# A minibinder on a phosphoesterase from Eubacteriales

The binder covers a stretch of this phosphoesterase built mostly from loops, with a helix and parts of strands along one side. The surface mixes histidines and charged groups with nonpolar side chains, and the 66-residue binder meets it with two helices and an N-terminal loop.

Target sequence: MKILVFSDSHGNVTNMKRAVEEERPDRIFHLGDVVRDAQVLAEAFPQIPLEYVCGNCDGYCDVPAQLIADVDGKRVMLTHGHLYHVKLGIGVLLEAARKARVDAVLFGHTHEALCTRHDDFWVLNPGSIRDPWRAGYGVLETGDGALTCHLMELK

Starting binder: QFRIKLSRKQMLRVFASLYIDAVEERMSLEAFLRNLEEAIEIFGGEKYRKTYEELKRLYEEWLASQ

Here is the predicted structure of the unmutated complex.
Amino acid sequence: MKILVFSDSHGNVTNMKRAVEEERPDRIFHLGDVVRDAQVLAEAFPQIPLEYVCGNCDGYCDVPAQLIADVDGKRVMLTHGHLYHVKLGIGVLLEAARKARVDAVLFGHTHEALCTRHDDFWVLNPGSIRDPWRAGYGVLETGDGALTCHLMELK
Amino acid sequence: QFRIKLSRKQMLRVFASLYIDAVEERMSLEAFLRNLEEAIEIFGGEKYRKTYEELKRLYEEWLASQ
């Protein structure tokens, strides 16, 4: 299974559409800022399941601020990250991910791409998909009982 | 939706971070209050309702001064 991870699109749906057309994923995650962009993307690709969470710039929002998705038996935490003050350090987010027993935690808000292994789970920030020169996204893949992730830049 | 319990010190840092984000990004009062409510829900912070009201008043005053 291949999943694309977008965050901080701030009105730029075009870059997400390009990534989806190139990668042809099975699922899409959007980490907020803004939910409207995720909804437009879902309408453009109605055959691809899309899940999203609210970011700090979203006003009233009828979706959760965080959730845990099941990905082939792996537990993947989605959050924008602002509620965990990730601009000041990710320690509280990592504690939350550990207590939630997730296999990966995905966050945004900082616009800084990160993909690293922490103990027994992945930590991924896809960066912002808005930047025309360094538009970034994450890729999650499952197979043979493993979950892996890496970063991509849109070309 | 899952929840995690934070210490008082950690919770106050969360609130401070949300206030700083709101000021830096010039959020509407509605967006700021939604973020505070979500933090209370996620971290089990109902005992911080006085702090919520203080932050609301502080942000209202800041908005009025802009």

Every structure and binding outcome here is computed, and none has been measured. Each trial mutates the parent, meaning the best binder so far.

## The N-terminal loop and the helical face

Trial 1. Is Ile4Arg tolerated without loss of affinity?

Prediction: No, affinity is lost. Ile4, in the binder's N-terminal loop, rests against target Ala96 and Lys99. With arginine, the complex cannot be modelled reliably. A positive charge probably suits neither the nonpolar alanine nor the neighbouring lysine.

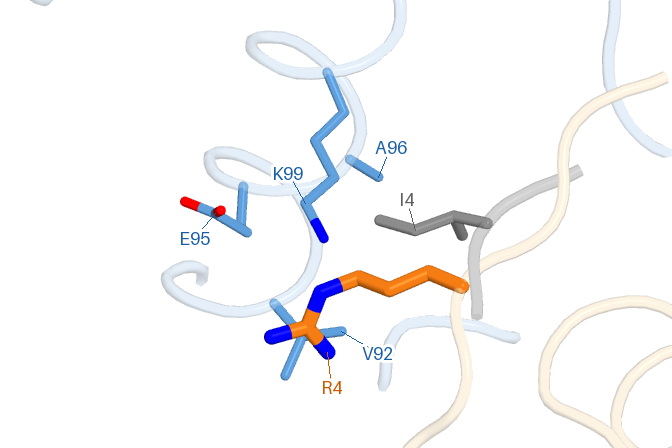
Ile4Arg near target Ala96 and Lys99, with the old side chain gray, the new one orange and target residues blue. Only one of the repeated predictions is pictured each time, with dashes for its possible hydrogen bonds; the text follows the consensus of the predictions, so the two can differ.

Trial 2. Tighter or looser binding after Glu38Trp?

Prediction: Neither, really. Glu38, on binder helix 2, lies against target Ala65 and Leu83. Tryptophan keeps both and reaches target Pro64, so there seems to be room for bulk but little reward for it.

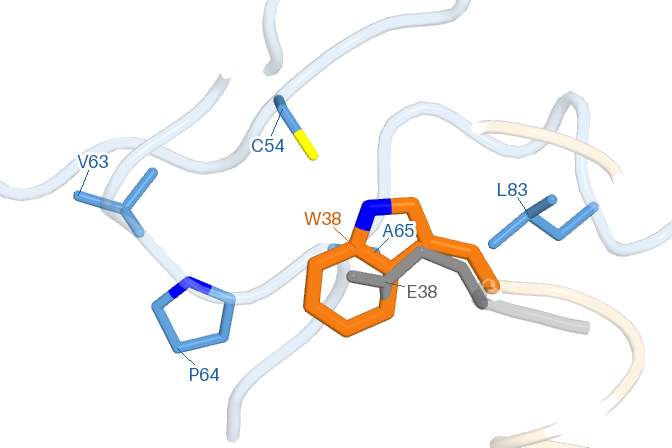
Glu38Trp with target Pro64, Ala65 and Leu83.

Trial 3. Is the Phe2Ala variant going to bind the target worse?

Prediction: Yes, worse. Binder Phe2 nestles among target Gln66, Ile68, Met77 and Ala100 and makes a backbone hydrogen bond with Gln66. Alanine leaves the binder's placement uncertain, plausibly because a methyl group cannot fill this largely hydrophobic site.

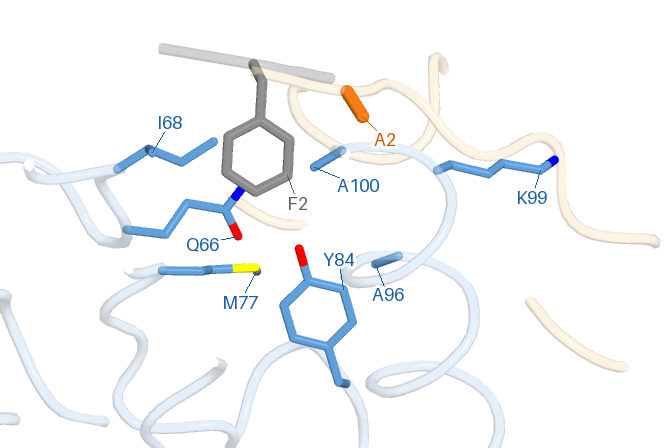
Phe2Ala with target Gln66, Ile68, Met77 and Ala100.

Trial 4. Compared with the parent, does Ala39Val improve binding?

Prediction: No, binding is on a par. Ala39, on binder helix 2, only grazes target Leu83, whereas valine presses against it. Losses elsewhere may offset this: binder Phe2 drops its hydrogen bond with target Gln66, and binder Glu38 and Phe43 leave target Ala65 and Leu83, respectively.

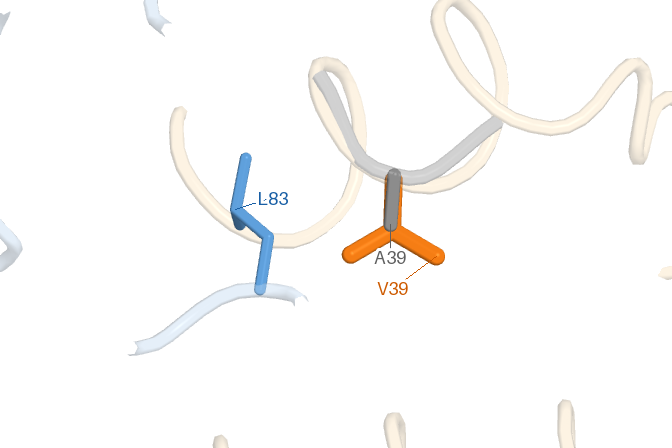
Ala39Val beside target Leu83.

Trial 5. Is Asp21Asn affinity-enhancing, affinity-reducing or affinity-neutral?

Prediction: Affinity-reducing. Asp21, on binder helix 1, hydrogen-bonds to target His109. Asparagine is similar in size but uncharged, and gives no dependable binding pose. The carboxylate itself therefore seems to matter, perhaps because target Lys87 is also nearby.

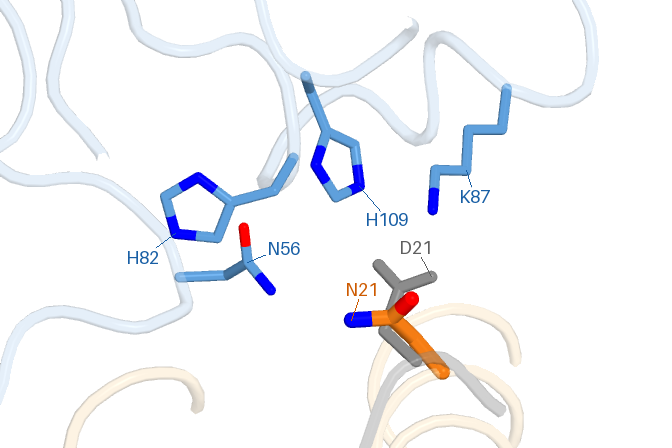
Asp21Asn with target His82, Lys87 and His109.

## Helix 2 and the polar contacts

Trial 6. Is Arg34Gly tolerated without loss of affinity?

Prediction: Yes, with affinity essentially unchanged. Arg34, on binder helix 2, lies on target Gly59 and hydrogen-bonds to its backbone. Glycine merely brushes target Tyr60. Binder Asn35 also loses its hydrogen bond to target His82, while binder Gln1 gains one to the backbone of target Ala65. The arginine appears dispensable.

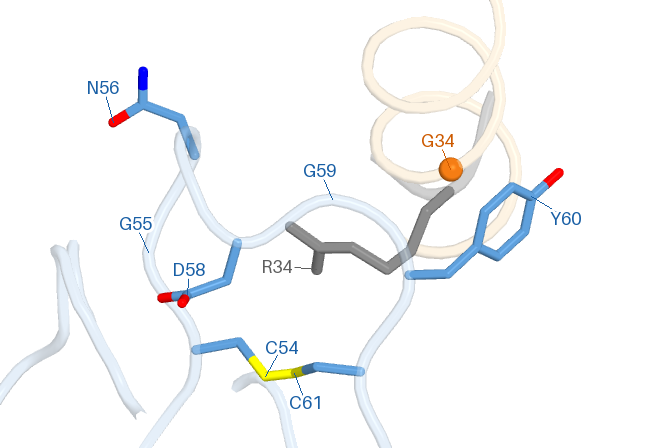
Arg34Gly with target Gly59 and Tyr60.

Trial 7. Tighter or looser binding after Ile42Met?

Prediction: Neither, really. Ile42, on binder helix 2, touches target Gln66, and the longer methionine also reaches target Leu83 and Tyr84. Binder Phe2 loses its backbone hydrogen bond with Gln66, which may cancel the added packing.

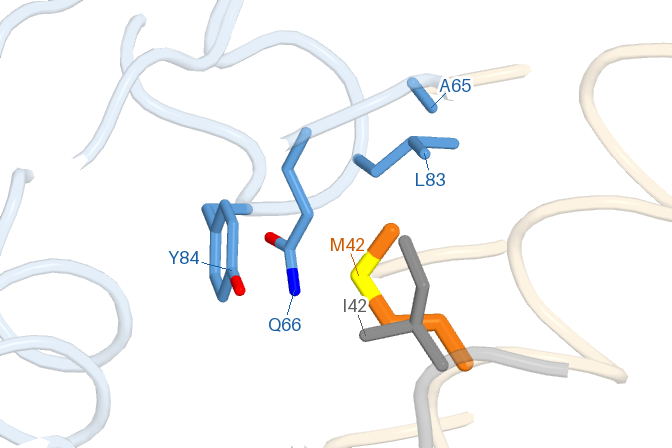
Ile42Met with target Gln66, Leu83 and Tyr84.

Trial 8. Is the Arg34Leu variant going to bind the target worse?

Prediction: Yes, worse. Leucine cannot make the binder arginine's hydrogen bond to target Gly59, and the model settles on no trustworthy pose. Glycine also lacks that bond yet is tolerated, so the likelier problem is a branched, nonpolar group beside polar loop backbone.

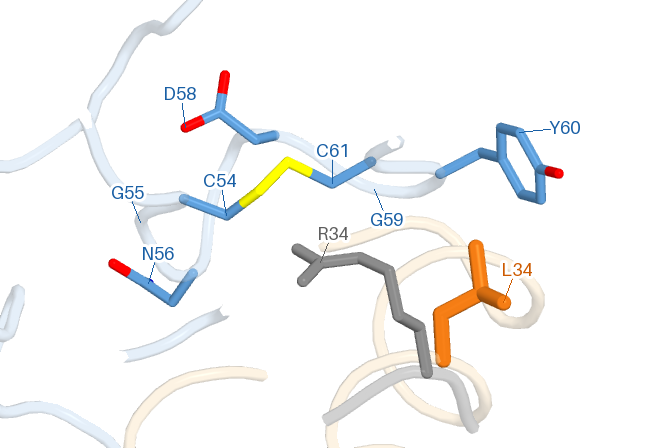
Arg34Leu with target Asp58, Gly59 and Tyr60.

Trial 9. Do Phe2Ala and Glu25Phe together improve on the parent's binding?

Prediction: No, binding declines sharply. Besides removing the binder's Phe2 ring, this replaces Glu25 on helix 1, which hydrogen-bonds to target Asn56 and forms a salt bridge with target Lys87. No convincing complex emerges. The drop exceeds that for Phe2Ala alone, suggesting that phenylalanine suits this polar site poorly, though Glu25Phe is never tried by itself.

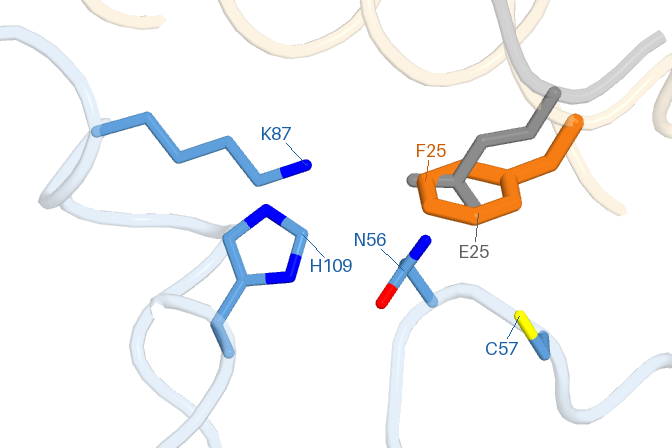
Glu25Phe with target Asn56 and Lys87.

Trial 10. Does the pair Arg34His and Ile42Thr enhance affinity, reduce it or leave it alone?

Prediction: It reduces affinity. The parent's helix 2 meets target Gly59 through Arg34 and target Gln66 through Ile42, but the variant cannot be placed with confidence. A rigid histidine may fit the loop badly, or threonine may offer too little nonpolar surface. The two effects cannot be separated.

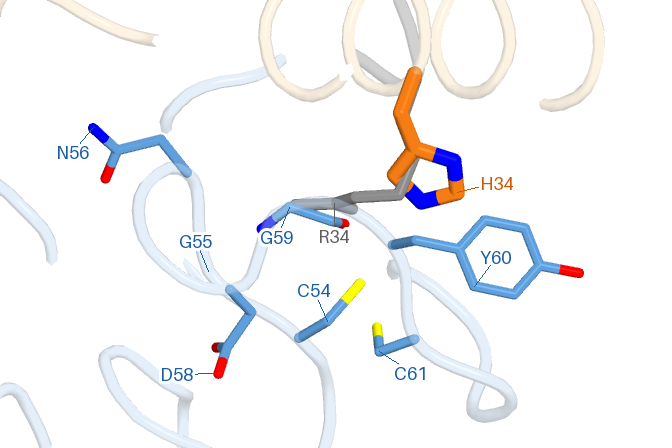
Arg34His with target Gly59 and Tyr60.

## Around target Tyr84

Trial 11. Are Ile4Phe and Lys56Arg tolerated without loss of affinity?

Prediction: Yes, and affinity even improves. Binder residue 4 keeps target Ala96 and trades Lys99 for Tyr84. Binder Phe2 shifts its packing from target Gln66, Ile68 and Met77 toward Ala96 and Lys99. Binder residue 56, on helix 3, has no lasting target contact before or after. The rearranged loop is a plausible cause, but neither mutation is isolated. Both enter the parent.

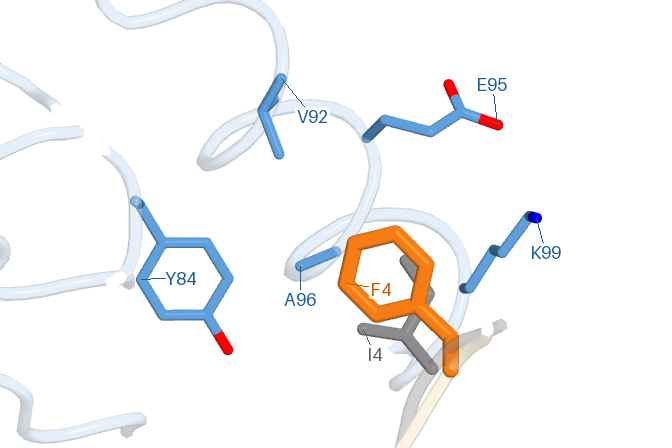
Ile4Phe with target Tyr84, Ala96 and Lys99.

Trial 12. Tighter or looser binding after Ile42Met in this new parent?

Prediction: Looser. Methionine again adds target Leu83 and Tyr84 to Gln66, and binder Arg34 gains contact with target Gly59. However, binder Phe2 loses both its hydrogen bond with Gln66 and its contact with target Lys99. Methionine seems to disturb the N-terminal loop in both parents, perhaps at greater cost in this one.

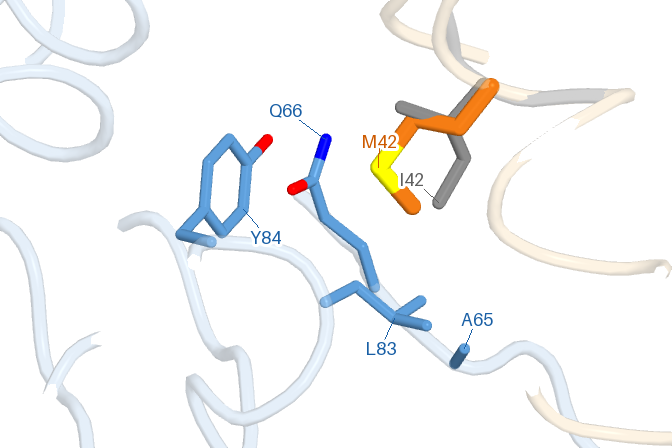
Ile42Met in the new parent, with target Gln66, Leu83 and Tyr84.

Trial 13. Is the variant with Glu30Trp and Phe43Met going to bind worse?

Prediction: No, about equally. On binder helix 2, Glu30 touches target Tyr60, while tryptophan finds no stable partner. Methionine preserves Phe43's contacts with target Leu83 and Tyr84, as a flexible nonpolar substitute might. Binder Leu6 gains target Val92, and binder Phe2 lets go of target Lys99. Opposing effects could be hidden within the pair.

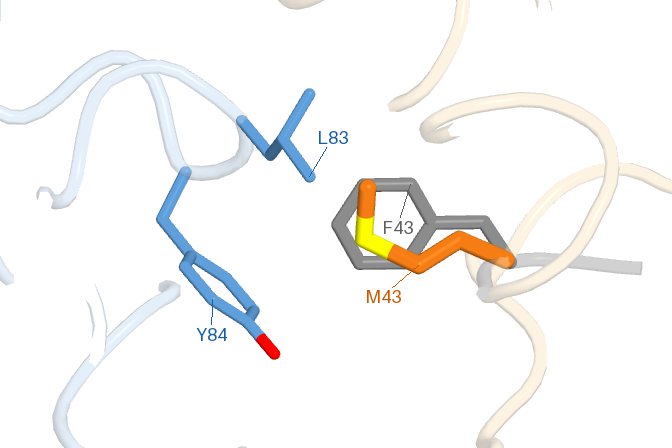
Phe43Met with target Leu83 and Tyr84.

## The helices and their adjoining loops

Trial 14. Compared with the parent, does Glu38Asp improve binding?

Prediction: Yes, binding improves. Binder residue 38 keeps its charge and its partners, target Ala65 and Leu83, so the contacts do not explain the gain. Simple crowding is doubtful too, since tryptophan is tolerated in trial 2. Asp38 is carried forward.

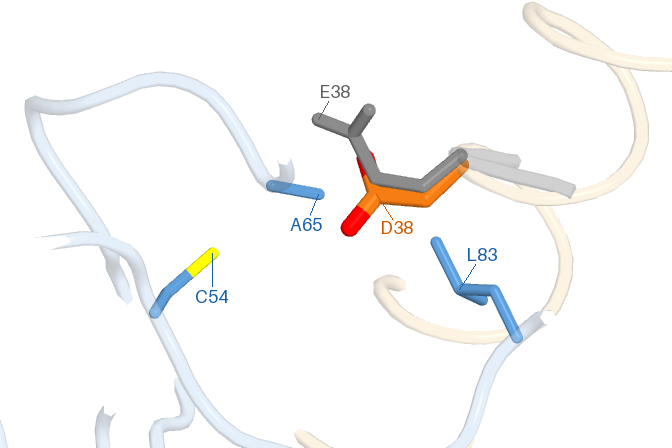
Glu38Asp with target Ala65 and Leu83.

Trial 15. Is Met27Val affinity-enhancing, affinity-reducing or affinity-neutral?

Prediction: Strongly affinity-enhancing. In the loop between binder helices 1 and 2, Met27 lies against target Asn56, whereas valine meets target Cys57. A compact hydrophobic group may suit the cysteine better than a long, flexible one suits the polar asparagine, although this small shift hardly explains so large an effect. Val27 joins the parent.

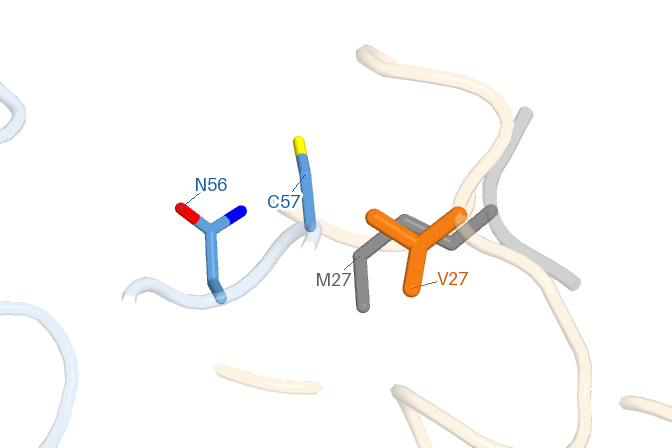
Met27Val with target Asn56 and Cys57.

Trial 16. Are Phe4Tyr and Phe43His tolerated without loss of affinity?

Prediction: Yes, and affinity improves as well. Binder Phe4 touches only target Ala96 in this parent, and tyrosine adds Glu95 and Lys99. Binder His43 stays against target Tyr84 and replaces packing on target Leu83 with a hydrogen bond to its backbone. Binder Val14 also gains contact with Leu83. Both new rings bring polar groups to polar neighbours, and either could help. Both are kept.

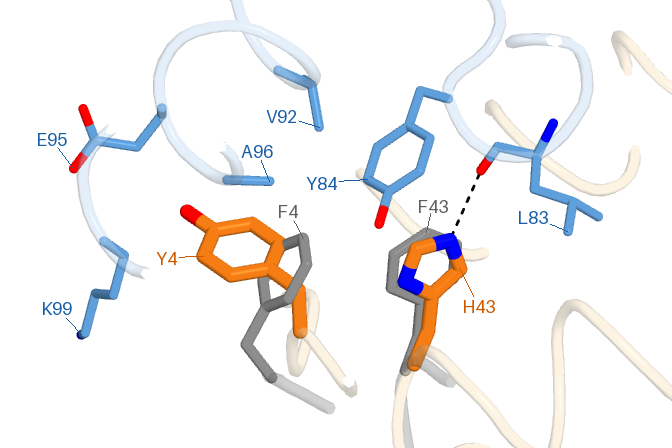
Phe4Tyr and Phe43His with target Leu83, Tyr84, Glu95, Ala96 and Lys99.

Trial 17. Tighter or looser binding after Tyr4Ile?

Prediction: Neither, really. Isoleucine retains target Ala96 but gives up Glu95 and Lys99. Binder Phe2 gains target Leu67, and binder Leu6 and Gln10 gain target Val92, possibly compensating. An aromatic ring at binder position 4 thus looks optional here. The parent keeps Tyr4.

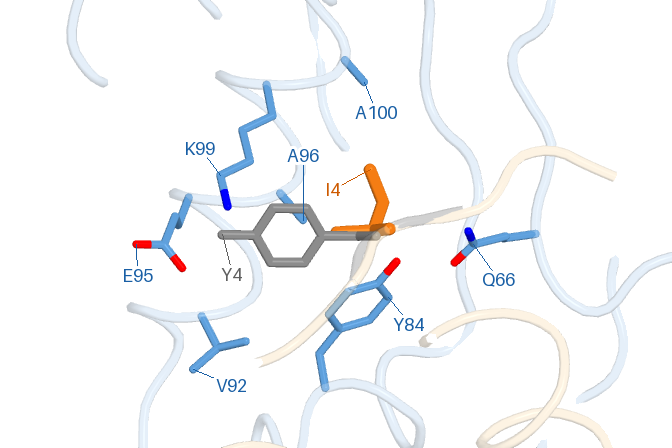
Tyr4Ile with target Val92, Glu95, Ala96 and Lys99.

## The interface as a whole

The best design comes from trial 16 and differs from the start by Ile4Tyr, Met27Val, Glu38Asp, Phe43His and Lys56Arg. It is predicted to bind far better than the start, with a confidently modelled interface.

Final binder: QFRYKLSRKQMLRVFASLYIDAVEERVSLEAFLRNLEDAIEIHGGEKYRKTYEELRRLYEEWLASQ

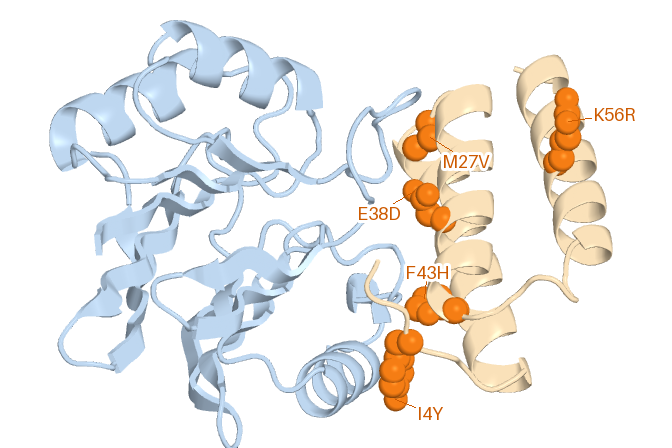
The final complex, with the target pale blue, the binder pale orange and side chains that differ from the start shown as orange spheres.

The predictions favor a large hydrophobic side chain at binder position 2, where phenylalanine sits among target Gln66, Ile68, Met77 and Ala100. Position 4 accepts isoleucine or an aromatic against target Ala96.

On binder helix 1, they favor keeping Asp21 for target His109 and Lys87, and probably Glu25 for target Asn56 and Lys87, despite its closeness to the like-charged target Asp33. Binder Val14, Ser17 and Leu18 cover the target stretch from His82 to His85, though none of them is varied. Valine at binder position 27 gives the largest predicted gain, even though it is not a steady contact in the final model.

On binder helix 2, the predictions favor Asp38 and Ile42, with Asn35 hydrogen-bonding to target Asn56 and His82. His43 suits the backbone of target Leu83, but its benefit is never isolated.

They argue against alanine at binder position 2, arginine at 4, asparagine at 21, leucine at 34, methionine at 42 and probably phenylalanine at 25. Extra bulk at 38 or 39 adds contact without improving predicted binding.